# Side-chain swaps in a minibinder against ribosomal protein uL24

The starting design is an 80-residue minibinder that lays four β-strands against the strands and loops of bacterial uL24, a protein of the large ribosomal subunit.

Target sequence: MRIRSGDKVLVIAGKEKGKEGTVDRQLTKENRIVVEGVNFITRHVKPRPGVRQSGRIQQEAPIHISNVVLICNKCSKPMKPKIVFLETGARVRSCPKCQEVIDDAR

Starting binder sequence: GIVDVFTVDAENLGGEILRVRVIIHPEEDDDGDPYYRVKLFFRRDGEIIKTFSVRAPRSAESYSDEKVRRLARYYARRVQ

This is the structural model for those sequences.
């Protein structure tokens, strides 16, 4: 999977096309992600103990990874990352446009 | 599941008071360790204009009114 929680993405297809956001969480088995501010739906939250507000609540729903591309955190350009291996054997993602490693390489 | 939903107010840098809907979700990281996802939805004139998402320790203190209001004030500085 090329997309991780915390990545910045650009939506390239569908009704949300042109929006950008940070990946909130990844649903790897479904090839879907939740992106902050993208693909709002309305949920009905039932009244129950412990929940202060109920009723119709809006929040982001998952979108498919084929509808997004990563935005490089170094050069800020949309890009498709490539995999490189560090001398330690660690597998990291690299931006093909600026040649920088985009993962935390500690 | 949703653990809690509530609203707080927060002032942005321009002095505008924004309504902030807060939603708390239980989640687990890749290692199976539990945490809360605290989501903040800043609203203006009935519309969501900005969303922020933060991980917090899996305890009720993580979304106490005091902590959430501080969090909302912190992020309000990024909402114009």
């Amino acid at each position: 999977m090329r997309i991780r929680s915390g990545d910045k993405v650009l939506v390239i297809a569908g009704k949300e096309k042109g929006k950008e956001g940070t990946v909130d969480r990844q649903l790897t088995k479904e090839n879907r992600i939740v992106v902050e501010g993208v693909n709002f739906i309305t949920r009905h939250v039932k009244p129950r103990p412990g929940v202060r507000q109920s009723g119709r609540i809006q929040q982001e729903a998952p979108i498919h990874i084929s509808n997004v591309v990563l935005i490089c955190n170094k050069c800020s350009k949309p890009m498709k990352p490539k995999i490189v291996f560090l001398e330690t054997g660690a597998r990291v993602r690299s931006c093909p446009k600026c040649q920088e490693v985009i993962d935390d390489a500690r | 599941g949703i653990v809690d939903v509530f609203t707080v107010d927060a002032e942005n840098l321009g002095g505008e008071i924004l309504r902030v809907r807060v939603i708390i979700h239980p989640e687990e990281d890749d290692d199976g360790d539990p945490y809360y996802r605290v989501k903040l939805f800043f609203r203006r004139d009935g519309e969501i204009i900005k969303t922020f998402s933060v991980r917090a320790p899996r305890s009720a203190e993580s979304y106490s009114d005091e902590k959430v209001r501080r969090l909302a004030r912190y992020y309000a500085r990024r909402v114009q």

The binder's first strand runs along the target loop carrying Val51, Arg52 and Gln53. Its third and fourth strands cover the target's Phe40 and offer polar side chains to an acidic patch formed by Asp24, Glu36 and Glu60. All structures and changes in binding described here are predictions, not measurements.

## Arginine 37 to leucine and serine 53 to alanine

Together these swaps are expected to reduce affinity sharply. The binder's Arg37, on strand 3, forms a salt bridge with target Asp24, and its Ser53, on strand 4, hydrogen-bonds to the same residue. Neither replacement can serve a carboxylate, which may be why the variant cannot be placed reliably.

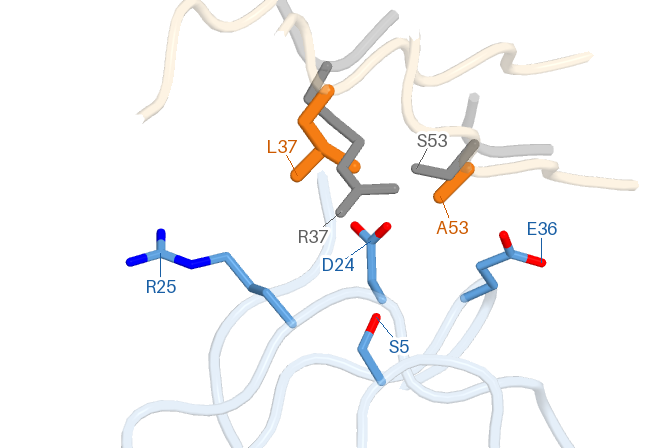
Leu37 and Ala53 overlaid on the earlier pose near target Asp24 and Glu36, with old side chains gray, new ones orange and target residues blue. Dashes in these pictures mark polar contacts in a single prediction; the text counts only contacts that most of the models share.

## Aspartate 4 to tyrosine and serine 53 to tyrosine

The calculation strongly disfavors this pair and finds no trustworthy binding mode. Strand 1 gives up the charge that pairs with target Arg52, while a bulky ring replaces the small serine beside target Asp24 and Glu36. Lost attraction or crowding could be responsible.

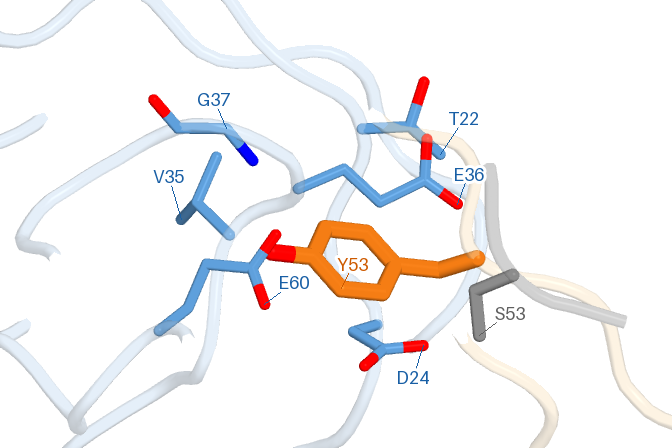
Tyr53 overlaid on the earlier pose among target Asp24, Glu36 and Gly37.

## Phenylalanine 6 to tyrosine and glutamate 27 to aspartate

These two swaps are expected to hurt. The ring on strand 1 still rests against target Arg52, and the acid on strand 2 still only grazes target Arg25, so the contacts offer no clear explanation.

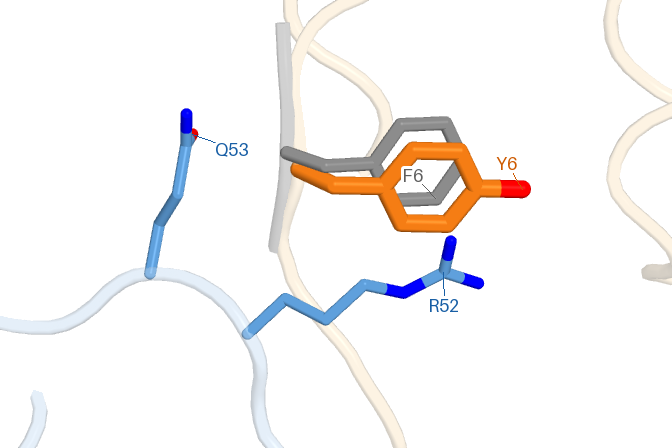
Phenylalanine 6 to tyrosine, beside target Arg52 and Gln53.

## Serine 53 to threonine

A large loss of affinity is expected, and the binder's placement becomes uncertain. Threonine keeps the hydroxyl that serine offers to target Asp24 but adds a methyl group, which this version of the interface may accommodate poorly.

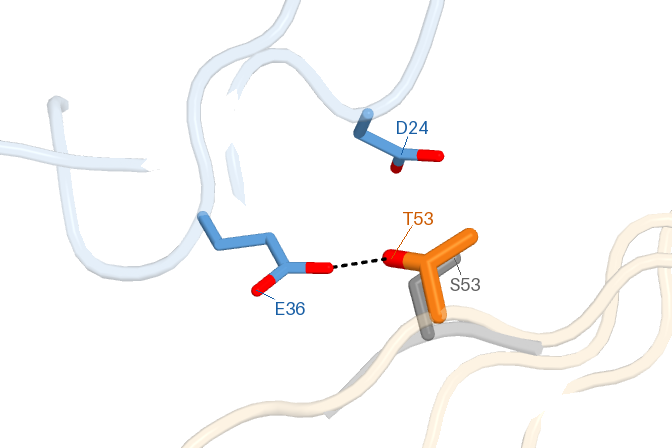
Serine 53 to threonine, with target Asp24 and Glu36.

## Valine 5 to isoleucine

Isoleucine is expected to enhance affinity, and this variant becomes the best design so far. On strand 1, valine touches the target's Val51 and Gln53. One carbon larger, isoleucine also reaches target Val45 and Ile57, plausibly covering that hydrophobic patch more fully.

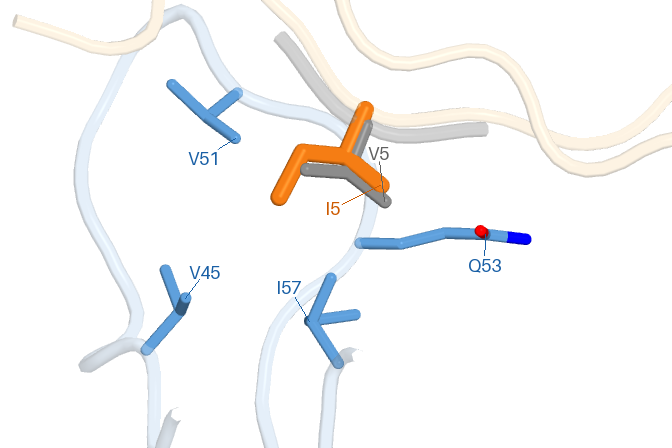
Valine 5 to isoleucine, among target Val45, Val51, Gln53 and Ile57.

## Threonine 51 to valine

This swap on strand 4 is expected to hurt badly. Threonine only skims the target, whereas valine settles against its Gly37 and Phe40. Elsewhere, however, binder Ile5 loses its backbone hydrogen bond to target Gln53, and binder Arg37 stops packing against target Asp24. In this setting, local packing may come at the expense of the overall fit.

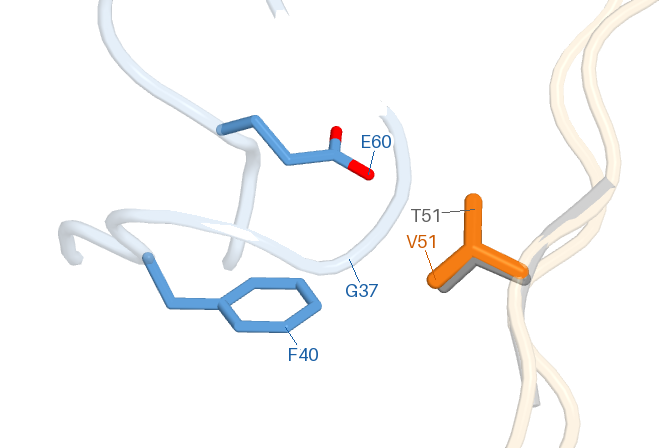
Threonine 51 to valine, near target Gly37, Phe40 and Glu60.

## Valine 3 to isoleucine and isoleucine 5 to threonine

The pair is heavily disfavored by the calculation, with no dependable model of the complex. Binder Val3 makes little contact, so suspicion falls on placing a polar threonine against target Val45, Val51 and Ile57, although the two effects cannot be separated.

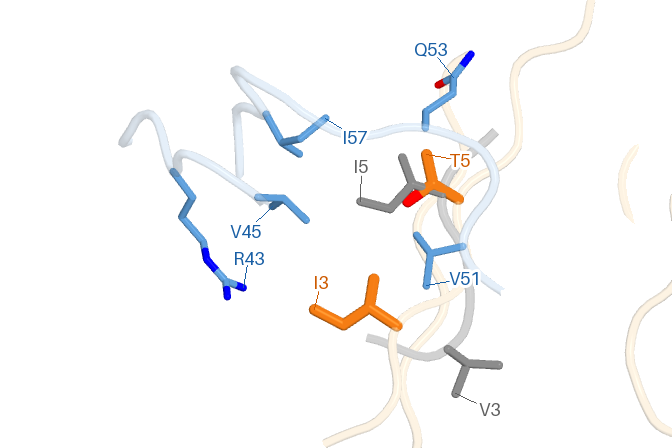
Ile3 and Thr5 overlaid on the earlier pose near target Val45, Val51 and Ile57.

## Phenylalanine 41 to tyrosine

Tyrosine is expected to help, and it joins Ile5 in the best design so far. The phenylalanine on strand 3 lies against target Phe40 and Gln59. Tyrosine keeps the Phe40 contact and both touches and hydrogen-bonds to target Glu60. A ring tipped with a hydroxyl seems well suited to this boundary between aromatic and acidic surface.

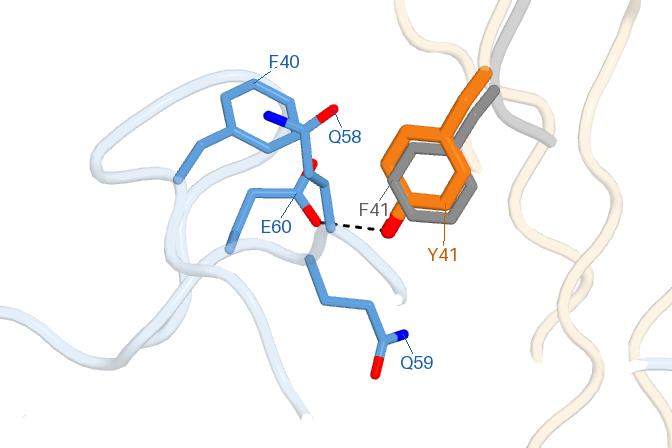
Phenylalanine 41 to tyrosine, with target Phe40, Gln59 and Glu60.

## Valine 3 to leucine, threonine 7 to serine, arginine 21 to glutamine and glutamate 27 to aspartate

The calculation favors this combination, and all four swaps are kept. Binder Ser7 and Gln21, on strands 1 and 2, preserve their predecessors' hydrogen bonds to target Gln53. Binder Leu3 stays peripheral, and Asp27 gives up a salt bridge that the glutamate has by now formed with target Arg25. These contacts do not explain the gain, and no single swap can claim it.

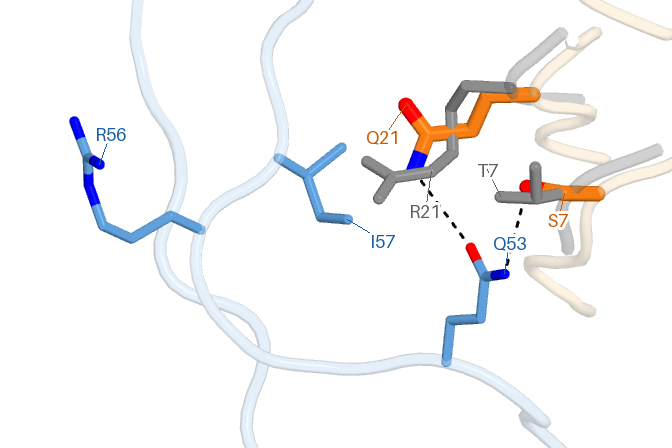
Arginine 21 to glutamine and threonine 7 to serine, around target Gln53.

## Isoleucine 2 to threonine and tyrosine 41 to leucine

Affinity is expected to fall steeply. In the binder's opening loop, position 2 keeps its backbone hydrogen bond to target Arg48. Leucine, though, loses the tyrosine's contacts with target Phe40, Gln59 and Glu60, hydrogen bonds included, making it the likelier cause.

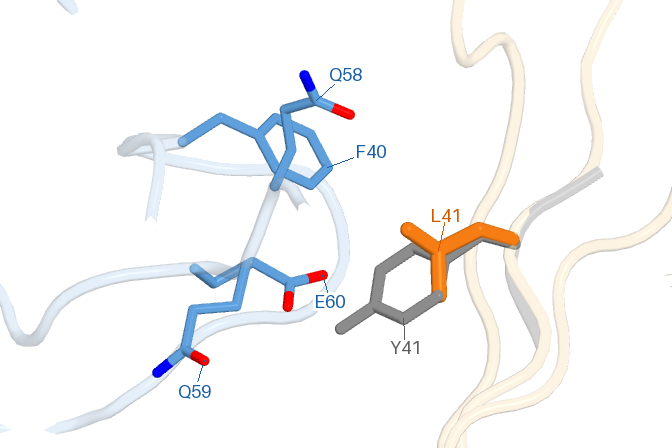
Tyrosine 41 to leucine, beside target Phe40, Gln58, Gln59 and Glu60.

## Aspartate 4 to glutamate, tyrosine 41 to tryptophan, arginine 43 to valine and phenylalanine 52 to methionine

This set is expected to hurt greatly, and no convincing complex emerges. It removes the tyrosine hydroxyl near target Glu60 and the arginine that hydrogen-bonds to target Gln58, and it lengthens the acid paired with target Arg52. Binder Phe52 hardly meets the target. Several of these changes could share the blame.

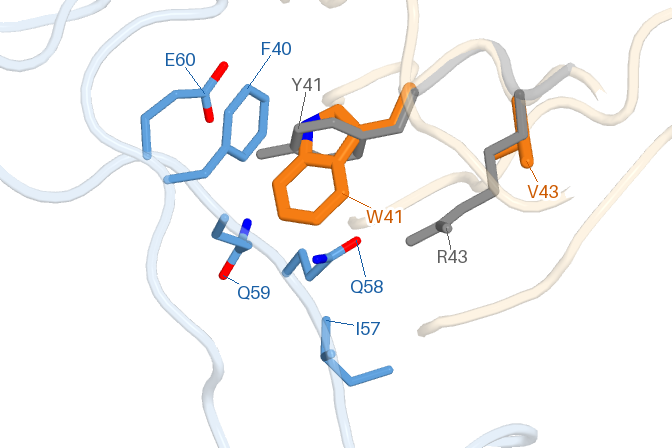
Trp41 and Val43 overlaid on the earlier pose near target Phe40, Gln58 and Glu60.

## Serine 53 to threonine, with Tyr41 in place

This time the swap is expected to make little difference, and serine stays. Threonine trades the hydrogen bond to target Asp24 for one to Glu36 while packing against both. Its earlier penalty therefore seems to depend on the surrounding design.

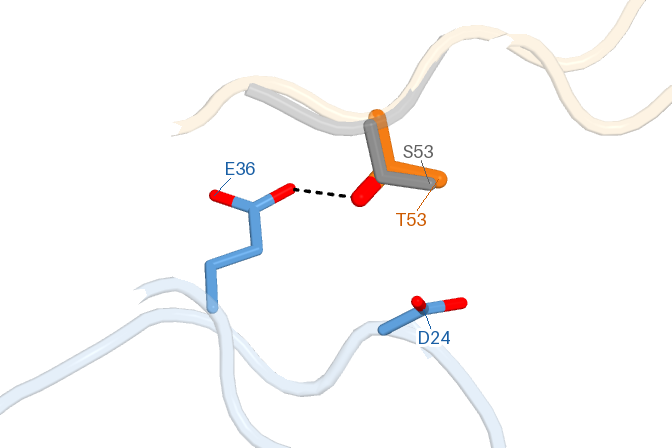
Serine 53 to threonine, next to target Asp24 and Glu36.

## Histidine 25 to glutamate and threonine 51 to valine

The two swaps are expected to enhance affinity, and both enter the best design so far. Valine keeps threonine's contact with target Glu36 and adds Gly37, while the glutamate on strand 2 loses histidine's hydrogen bond to target Gln59. Since valine alone is strongly disfavored in an earlier design, the gain may depend on binder Glu25 or on the intervening swaps.

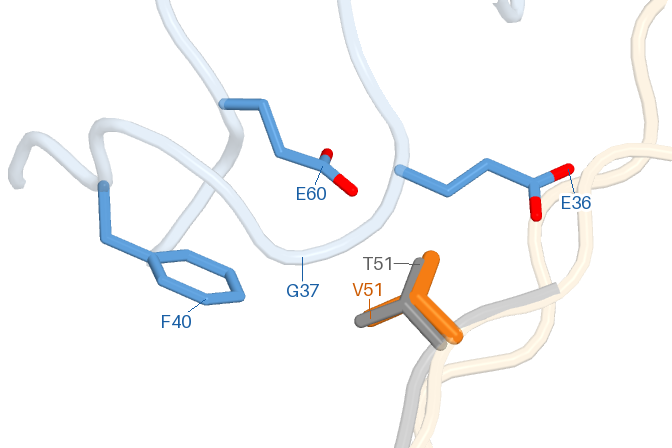
Threonine 51 to valine, with target Glu36, Gly37 and Phe40.

## Isoleucine 5 to valine

Returning to valine leaves predicted affinity about the same, and isoleucine is retained. The contacts with target Val45 and Ile57 disappear, but the backbone hydrogen bonds to target Arg52 and Gln53 hold. The extra carbon apparently matters less in this design.

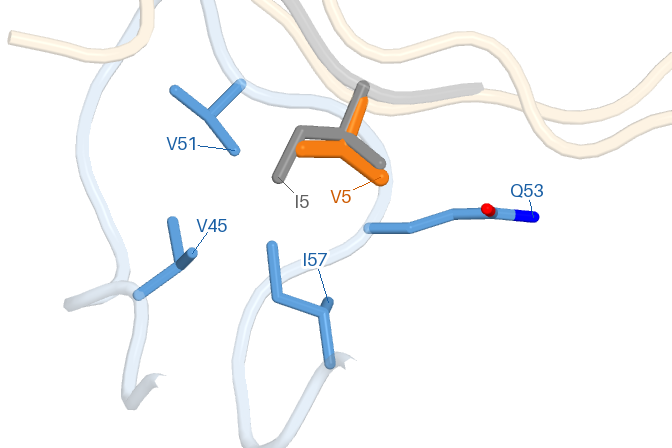
Isoleucine 5 to valine, among target Val45, Val51 and Ile57.

## Isoleucine 5 to valine, serine 7 to threonine, aspartate 27 to glutamate and valine 51 to threonine

Restoring these four starting residues is strongly disfavored by the calculation. Binder Glu27 regains its salt bridge to target Arg25, and binder Thr7 still bonds to target Gln53, but positions 5 and 51 both lose packing. As valine 5 alone is roughly neutral, the cost probably lies in the other swaps or in the combination.

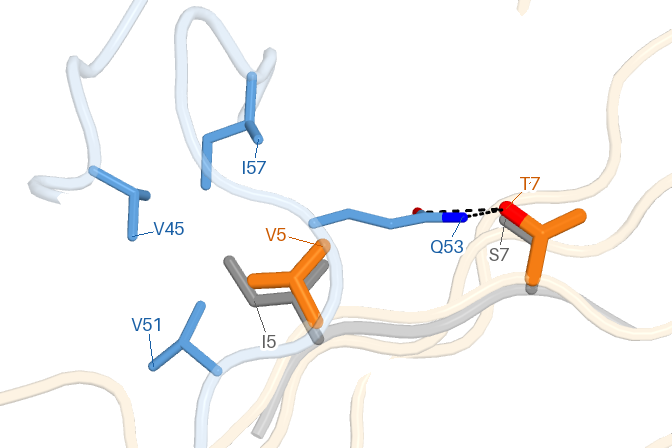
Isoleucine 5 to valine and serine 7 to threonine, near target Val51 and Gln53.

## Aspartate 4 to glutamine and arginine 55 to tyrosine

These swaps are expected to reduce affinity greatly. Neutral glutamine loses the salt bridge and hydrogen bond to target Arg52, and nearby binder Ile5 and Ser7 lose hydrogen bonds to target Gln53, suggesting that strand 1 loosens. On strand 4, tyrosine also forfeits arginine's hydrogen bonds to target Ser5 and the Asp24 backbone.

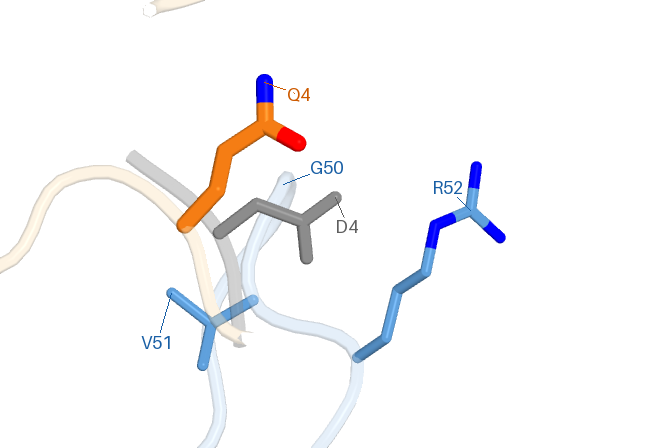
Aspartate 4 to glutamine, beside target Gly50, Val51 and Arg52.

## Serine 53 to threonine, with Glu25 and Val51 in the binder

The calculation is essentially indifferent, so the swap is not kept. The hydrogen bond again moves from target Asp24 to Glu36, apparently an even exchange.

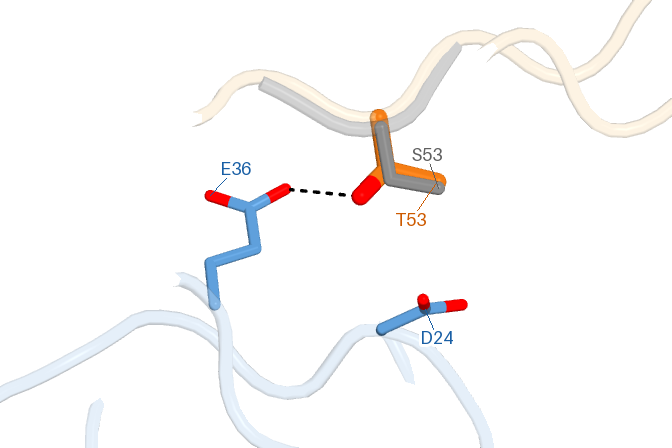
Serine 53 to threonine, alongside target Asp24 and Glu36.

## Phenylalanine 6 to aspartate and aspartate 30 to asparagine

This variant is expected to hurt considerably, even though binder Asp6 gains a salt bridge to target Arg52. Binder Asn30, in a loop, keeps the hydrogen bond to target Gln26. Because binder Asp4 and Asp65 already pair with that arginine, an aromatic face may serve it better than another acid, though the swap is not tested alone.

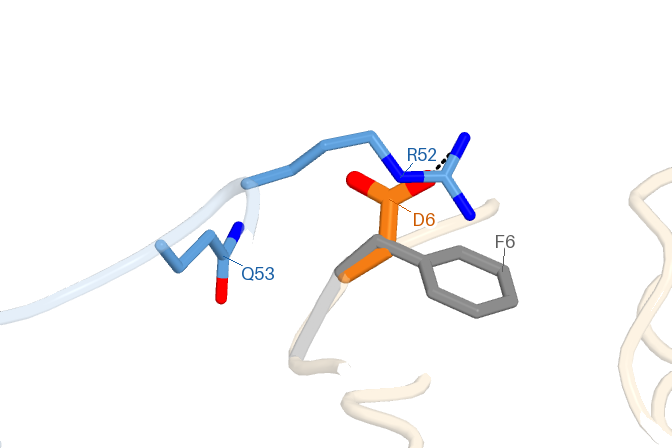
Phenylalanine 6 to aspartate, with target Arg52 and Gln53.

## The final design and what uL24 asks of a binder

The best design overall comes from the variant with histidine 25 to glutamate and threonine 51 to valine. It also carries Leu3, Ile5, Ser7, Gln21, Asp27 and Tyr41. Its interface is modelled with confidence, and the calculation favors it far above the start.

Final binder sequence: GILDIFSVDAENLGGEILRVQVIIEPDEDDDGDPYYRVKLYFRRDGEIIKVFSVRAPRSAESYSDEKVRRLARYYARRVQ

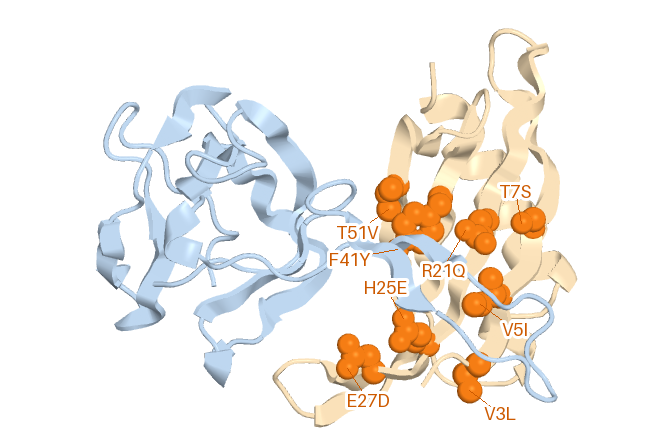
The final complex, with the target pale blue, the binder pale orange and side chains that differ from the start as orange spheres.

Along the target's Arg52 loop, the predictions favor a backbone-paired binder strand with aspartate at position 4, isoleucine or valine at 5 and phenylalanine at 6. Polar side chains at 7 and 21 supply hydrogen bonds to target Gln53. Over target Phe40 and Glu60, they favor tyrosine at 41, with binder Ile48 packing nearby. Around target Asp24, Arg25 and Glu36, the favored design keeps basic residues at 37, 39 and 55 and a small hydroxyl-bearing residue at 53.

The predictions disfavor variants that remove the charge at 4, make 5 polar, replace the ring at 6, exchange the tyrosine at 41 for leucine or tryptophan, or put a bulky residue at 53, though each warning comes from combined swaps. Valine at 51 and threonine at 53 fare differently as the design changes, so each is best judged in the sequence that will carry it.